Designing an antibody Fv against a heavy-metal-associated domain

Our target is a heavy-metal-associated domain-containing protein from an unclassified Halobacillus, possibly just one domain of it. The site spans helices and neighbouring loops, with several acidic side chains and a tryptophan.

The target sequence is: MKEMTLKVKEITGPSDKDIITDNLAAVWGVRSTKVNAPLGEVTISYNEEAASRVDIEQAVKNAGFTLI

The starting antibody is: VH: QVQLQESGPGLVKPSETLSLTCTVSGGPVTTINSENGWIRQPPGKGLEWIGSILHTGRTFYNPSLKSRVTISVDTSKNQFSLKMNSMTAADTAVYYCAREVVTRTRLNPDGSPGLFDYWGQGTLVTVSS VL: QSALTQPPSVSGAPGQRVAISCTGSSAFGDGEMRVHWYQQLPRTAPKLLIYGNSKRASGVPDRFSGSQSGTSASLVITGLQPEDEADYFCQSKLVSEIALVFGTGTKVTVL

Structure prediction before any mutation:
């Protein structure tokens, strides 16, 4: 198990935390997602045998968010 | 609308290989953020996930079945398939194909969050001599 | 192998409240499980009912609600109707073994 924190531009919409969480939960191996919207931080706990950093970053991008 | 339909034999002999196909209509079998899976249900019993294949081609299998299961996609026929080796009476079940797609985004906040929300009608497979 | 355990059956009269538990373990999440619920009417495929512990799928009446705490989840049906007679399955993902697991299933009987 590993943990990463992504910097995400403008988590401001009323559904944005849920949208990020739902997209990351669909990635195989993601254990938990914590969103700190004021800081623009998304912290992911994941099984690195199932998901890479690239897989996780792509899920956030596919959800319509920009990584810093 | 995406629709799924299972096809294949209803009867398989012990020790033989089950081969099932799921035909996808109303859209491509593989789209970004999609995955296709197989779930089975023995008569009068619960649901058991068999395995899934992601749009990238990566597969995940139920650990208890992994040694004898293969899931694949044929994009030219718009189908995905299940092969299960060494069938026994314990494998008698209704087999479902199912699909999940994550369409919930900032531009589509009411979209699907990537759950099995497309299911075939199921096909009974009996293992008998 | 990690399991999601449900009571085999629950029953209630029309208009009453029934609750279905889904008991898991830490293998399904880091202190919180992400649980989905499916309804299976007789001789039909399962249908998604509740997702992400508590969110109703499209077209699902508000008498269906879900919750989660610790290693357990619950589906509650209020105002029970004859058409709610079905099998109900919870579902979650194992993270360490990387698998989908369905609960043992609960038959709801409307008296």
């Amino acid at each position: 198990m590993k943990e990463m924190t992504l910097k995400v531009k403008e988590i401001t919409g009323p559904s944005d935390k849920d949208i990020i969480t739902d997209n990351l939960a669909a990635v195989w191996g993601v254990r938990s997602t914590k969103v700190n919207a004021p800081l623009g931080e998304v912290t992911i706990s994941y099984n690195e045998e199932a998901a890479s950093r690239v897989d996780i970053e792509q899920a956030v991008k596919n959800a319509g968010f920009t990584l810093i | 609308q995406v629709q799924l339909q299972e096809s294949g034999p209803g009867l398989v002999k012990p020790s033989e290989t089950l081969s099932l196909t799921c035909t996808v209509s109303g859209g491509p079998v593989t789209t970004i953020n999609s995955e296709n899976g197989w779930i089975r249900q023995p008569p009068g019993k619960g649901l058991e996930w068999i395995g899934s294949i992601l749009h990238t081609g990566r597969t995940f299998y139920n650990p208890s079945l992994k040694s004898r299961v293969t899931i694949s996609v044929d994009t030219s026929k718009n189908q995905f398939s299940l092969k299960m080796n060494s069938m026994t009476a314990a494998d008698t079940a209704v087999y479902y194909c199912a699909r999940e797609v994550v369409t919930r985004t900032r531009l589509n906040p009411d979209g699907s969050p990537g759950l099995f929300d497309y299911w075939g009608q199921g096909t009974l497979v009996t293992v008998s001599s | 192998q990690s399991a999601l355990t449900q009571p085999p059956s629950v029953s209630g009269a029309p208009g009453q409240r029934v609750a279905i538990s889904c008991t898991g373990s830490s293998a399904f999440g880091d202190g919180e499980m992400r649980v989905h619920w499916y309804q299976q009417l007789p001789r039909t495929a399962p249908k998604l009912l509740i997702y992400g512990n508590s969110k109703r799928a499209s077209g699902v009446p508000d008498r269906f609600s879900g919750s989660q705490s610790g290693t357990s989840a619950s589906l509650v049906i209020t105002g029970l109707q004859p058409e709610d007679e079905a099998d109900y399955f919870c579902q979650s993902k194992l993270v360490s073994e990387i698998a989908l697991v369905f609960g043992t299933g609960t038959k709801v009987t409307v008296l």

Numbering runs sequentially along each chain, not by an antibody scheme. Antibody residues carry VH or VL, and unlabelled residues belong to the target. Every structure and outcome here comes from computer prediction, with nothing measured at the bench.

At the outset, VH E35, W49, L54 and F60 and VL K93, I98 and L100 surround the target's W28. CDR-H3 reaches the helical residues I19, D22, N23 and A63. We compare each candidate with the best design so far.

We begin with VH H55Y/E100R/R104Y, which is predicted to improve binding. In CDR-H3, VH Y104 gives up the arginine's salt bridge to D22 but lies against both I19 and D22, while VL K55 picks up a salt bridge to D22. VH Y55 and R100 newly brush N62 and W28, respectively. Swapping glutamate for arginine may suit this acidic site, though no mutation is isolated. All three carry forward.

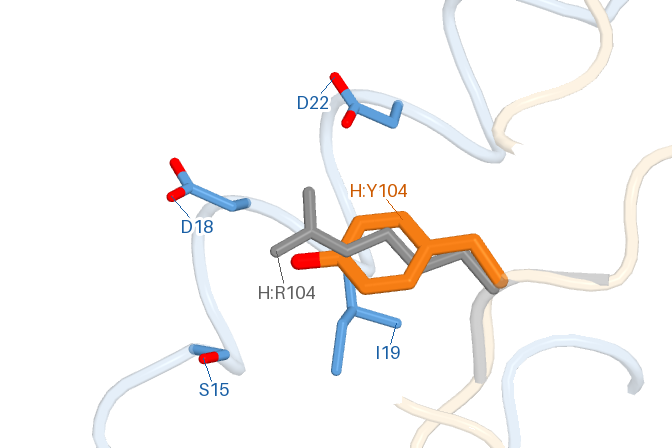
VH R104Y near target D18, I19 and D22, with the old side chain gray, the new one orange and target residues blue. Dashes in these pictures mark polar contacts in a single prediction; the text goes by what most predictions agree on, which may be fewer bonds.

With VH E35Y and VL I98P/A99R, predicted affinity falls sharply. VH E35 had hydrogen-bonded to W28, and VL I98 in CDR-L3 had rested against W28 and A50. The model cannot place this variant reliably, so crowding around the tryptophan or a proline-distorted loop is only a guess. We discard it.

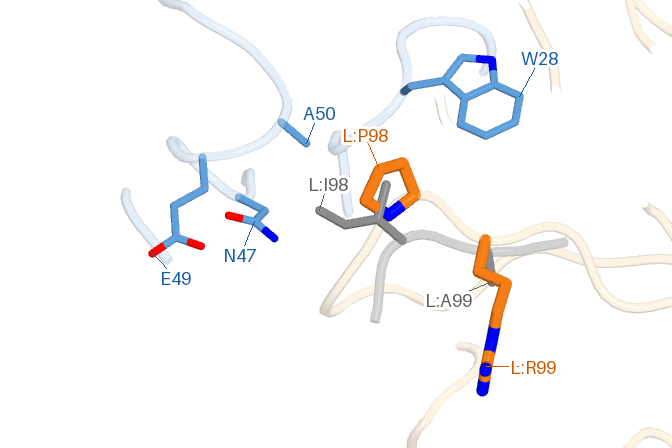
VL I98P/A99R near target W28, N47, E49 and A50.

VH T105V with VL D30L/Y51F gives a much poorer predicted binder. In CDR-H3, VH V105 meets A63 just as threonine did. The VL mutations remove faint contacts with R31 and D22, and VL K93 loses its hydrogen bond to the V27 backbone. These modest changes hardly explain so large a drop, and we keep none of them.

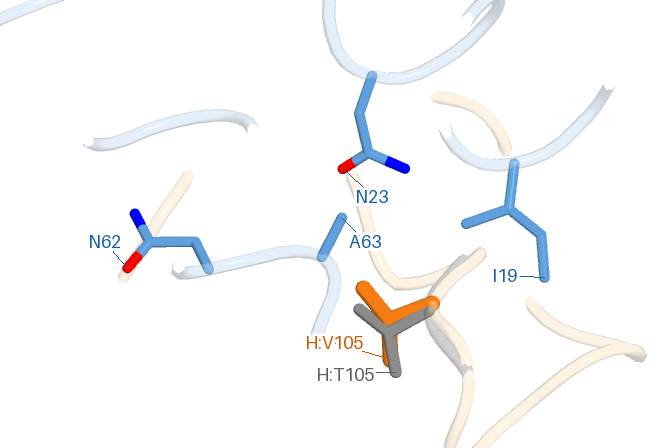
VH T105V near target I19, N23, N62 and A63.

Next, VH E35D/P113A with VL L94D/L100A is predicted to improve binding. The shorter VH D35 in CDR-H1 keeps the hydrogen bond to W28, and the smaller VL A100 still touches that ring. VH A113 and VL D94 make little or no contact. Meanwhile, VH S52 now meets W28, and VH R100 hydrogen-bonds to the A26 backbone. Trimming side chains may let the tryptophan settle better. This becomes the best design so far.

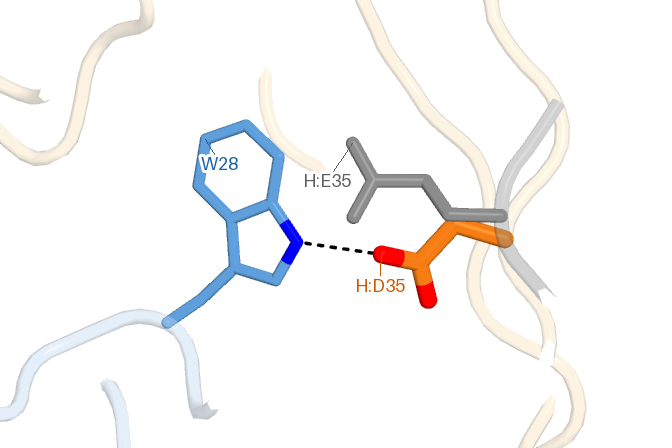
VH E35D beside target W28.

Predicted affinity falls with VH S52G/F60Y and VL I98S. In CDR-H2, VH G52 loses contact with W28, while VH Y60 keeps its contacts and adds a hydrogen bond to the A50 backbone. VL S98 trades packing against W28, N47 and A50 for a hydrogen bond to the W28 backbone. The new polar contacts apparently cannot repay the lost packing, and we set this aside.

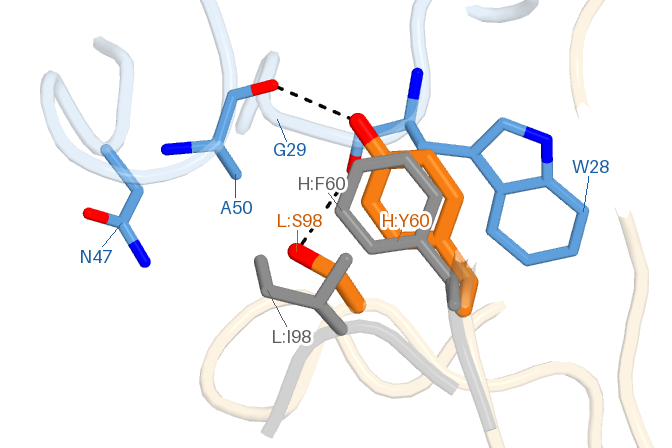
VL I98S and VH F60Y near target W28, G29, N47 and A50.

VH D35G/L54E/Y55F/F60V is a poorer predicted binder. VH G35 cannot make the side-chain hydrogen bond to W28, although VH E54 supplies one. VH V60 no longer reaches A50, and VH F55 loses light contacts with Q58 and N62. A smaller, more polar CDR-H2 surface may cradle the tryptophan less well. The best design so far stands.

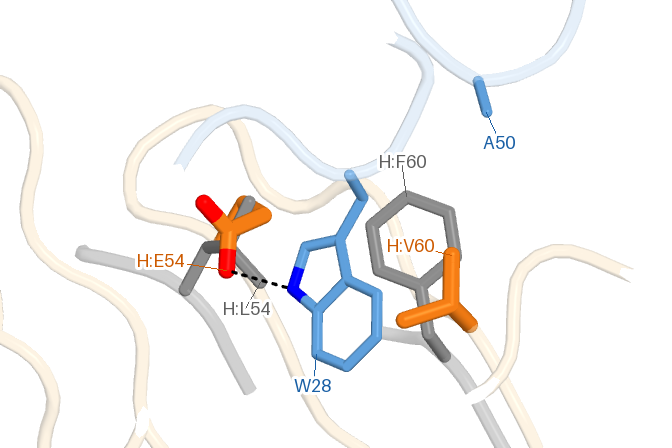
VH L54E/F60V near target W28 and A50.

For VH N36W/L107G with VL E97L, predicted affinity rises. None of these positions touched the target consistently before, and now only VH G107, in CDR-H3, grazes I19. Elsewhere, VH R100 leans on W28, VH T103 meets N62 in place of VH N33, and VH Y104 shifts its hydrogen bond from D18 to D22. The benefit looks indirect, perhaps through loop shape. We adopt all three.

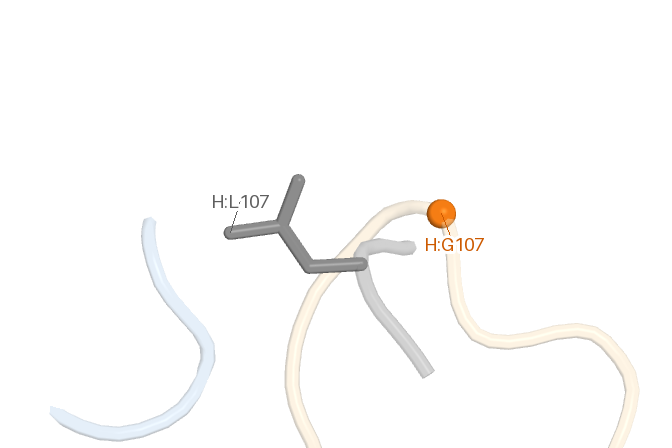
VH L107G, with the old binder laid onto the new pose and no target residue close enough to draw.

VH S52L/F60M with VL R34H is predicted to impair binding severely. VH S52 and F60 had flanked W28, while VL R34 in CDR-L1 lay along T21, D22 and A25, forming a salt bridge with D22. Histidine is shorter and mostly neutral, and leucine may crowd the tryptophan. No trustworthy complex emerges to check either idea, and we drop the candidate.

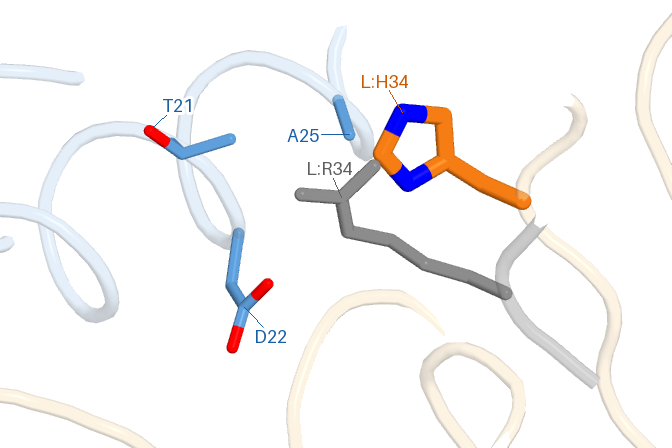
VL R34H near target T21, D22 and A25.

VH R58A/R100F/T103I/Y104F is a far poorer predicted binder. VH R58 in CDR-H2 had hydrogen-bonded to the E49 and A50 backbone, VH R100 had held A26 and W28, and VH T103 had touched N62. Their replacements lose all of this. VH F104 still covers I19 but lacks the hydroxyl for bonding to D22. Stripping out hydrogen-bond donors is the likely cost, so we move on without it.

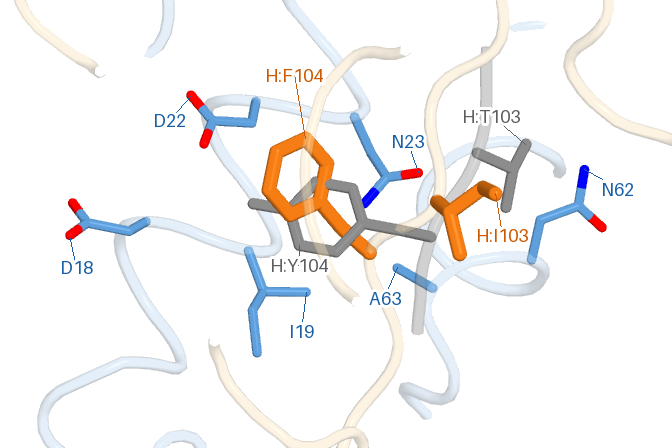
VH T103I/Y104F near target I19, D22, N23 and N62.

VH L54R/F60L/R106K with VL S96T is predicted to impair binding. In CDR-H3, VH K106 retains contact with I19, F65 and A63 but loses arginine's salt bridge to D16 and hydrogen bond to the E10 backbone. Positive charge alone seems insufficient without arginine's broad, branched tip. VH R54 also leaves W28, VH L60 leaves A50, and VL T96 loses the hydrogen bond to R31. Nothing carries forward.

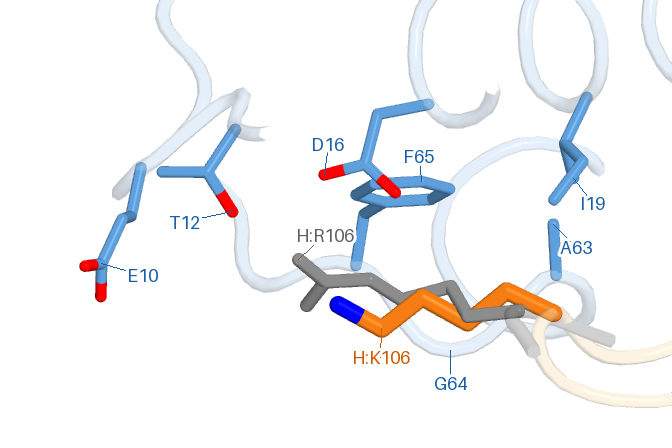
VH R106K near target E10, D16, I19, A63 and F65.

Predicted affinity falls steeply with VH R58V/R100I/R106Y. These arginines had all donated hydrogen bonds to target backbone, at E49 and A50, at A26, and at E10, respectively. Valine and isoleucine side chains cannot do that, and tyrosine cannot form the D16 salt bridge. The placement of the antibody is too uncertain to apportion blame, and we reject it.

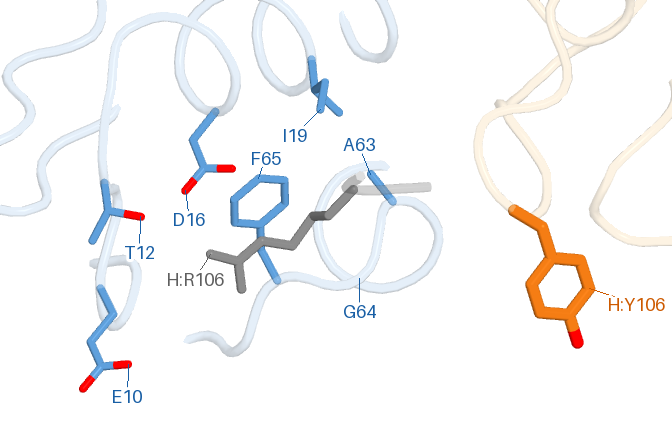
VH R106Y near target E10, D16, I19 and F65, with the variant laid onto the earlier design's pose.

VH I32L/S52T/T103V/Y104Q makes a poorer predicted binder. VH L32, T52 and V103 preserve their predecessors' contacts. VH Q104 keeps I19 and its backbone hydrogen bond to N23, but loses the ring's packing against D22 and N23 and the side-chain hydrogen bond to D22. Tyrosine probably fits this helix face better, though that mutation is not isolated. We stay with the best design so far.

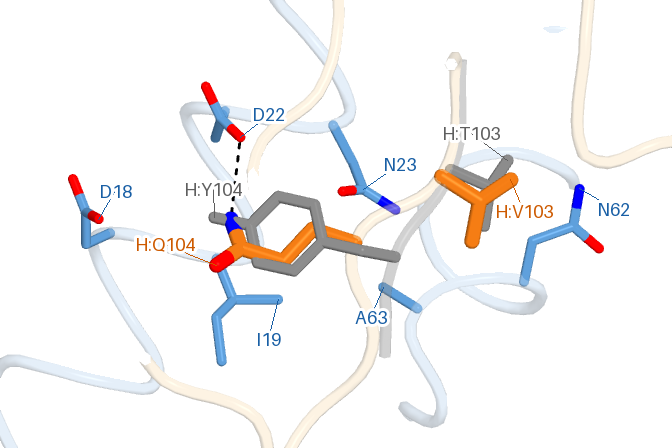
VH T103V/Y104Q near target I19, D22, N23 and N62.

With VH D35N/R58N/S112T, predicted affinity drops a long way. The mutations stay polar, yet each loses hydrogen bonding: VH N35 to W28, VH N58 to the E49 and A50 backbone, and VH T112, in CDR-H3, to D22. Reach and geometry seem to matter beyond polarity. This one is discarded.

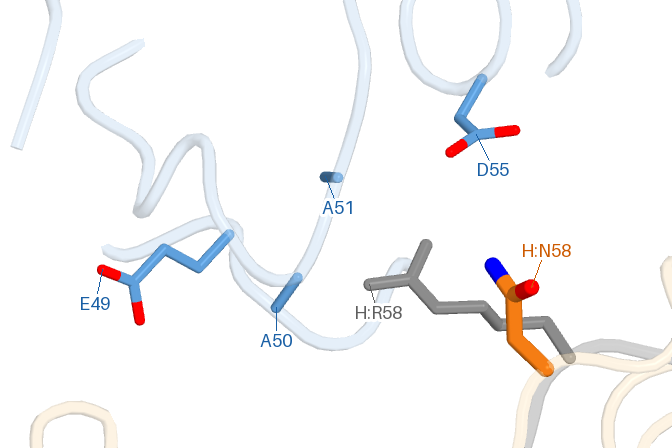
VH R58N near target E49, A50, A51 and D55.

VH S52K/Y55R/T103S is predicted to impair binding greatly. VH K52 still touches W28, but VH D35 loses its hydrogen bond to that ring and VH L54 loses contact, suggesting that the long lysine disrupts the pocket. VH R55, like the tyrosine, makes no lasting contact, and VH S103 only skims N23 and N62. We do not keep it.

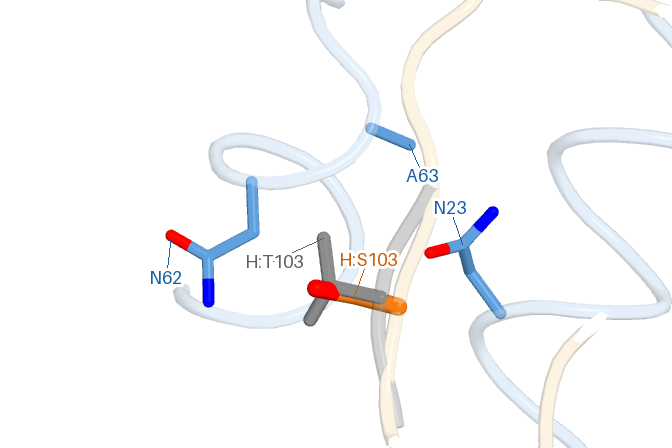
VH T103S near target N23, N62 and A63.

VH R100I/V102L/R106W/S112K gives a much poorer predicted binder. Within CDR-H3, it removes the arginines that engaged A26, W28, E10 and D16, and the serine bonded to D22, while enlarging a valine that grazed N23 and A26. Lost polar anchors and added bulk are plausible causes, but there is no dependable model of the complex. It too is set aside.

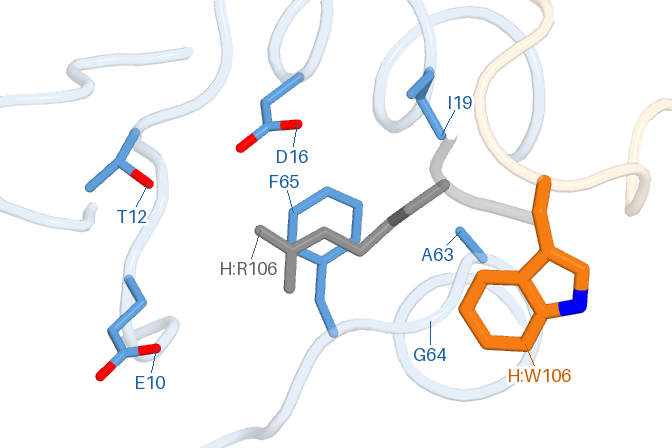
VH R106W near target E10, D16, I19 and F65.

The overall best design combines VH E35D/N36W/H55Y/E100R/R104Y/L107G/P113A with VL L94D/E97L/L100A. It is a far better predicted binder than the start, with a confidently modelled interface.

Its sequence is: VH: QVQLQESGPGLVKPSETLSLTCTVSGGPVTTINSDWGWIRQPPGKGLEWIGSILYTGRTFYNPSLKSRVTISVDTSKNQFSLKMNSMTAADTAVYYCARRVVTYTRGNPDGSAGLFDYWGQGTLVTVSS VL: QSALTQPPSVSGAPGQRVAISCTGSSAFGDGEMRVHWYQQLPRTAPKLLIYGNSKRASGVPDRFSGSQSGTSASLVITGLQPEDEADYFCQSKDVSLIAAVFGTGTKVTVL

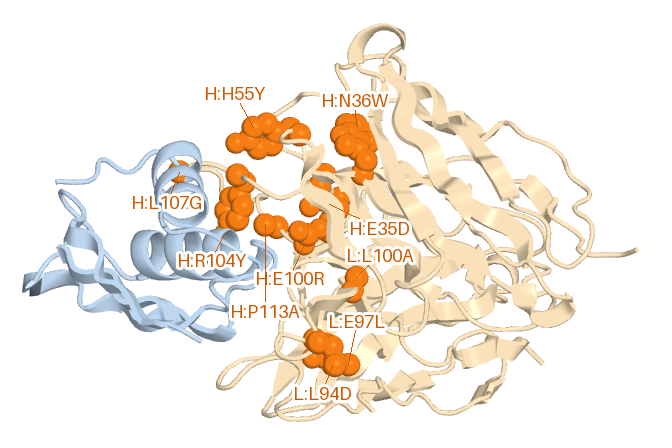
The final complex, with the target pale blue, the binder pale orange and side chains that differ from the start as orange spheres.

So what does this target want? Mutations always came in groups, so individual preferences are inferences. Around W28, the predictions favor a snug pocket: a short hydrogen-bond acceptor at VH D35, a small serine at VH S52, and hydrophobic walls from VH W49, L54 and F60 and VL I98. They favor arginines at VH R58, R100 and R106 to reach target backbone and, for the last, D16. Along the helix carrying I19 and D22, they favor an aromatic ring with a hydroxyl at VH Y104, a small donor at VH S112 and a positive charge at VL R34. They argue against crowding the tryptophan, thinning its hydrophobic walls, or replacing those arginines, even with other polar residues.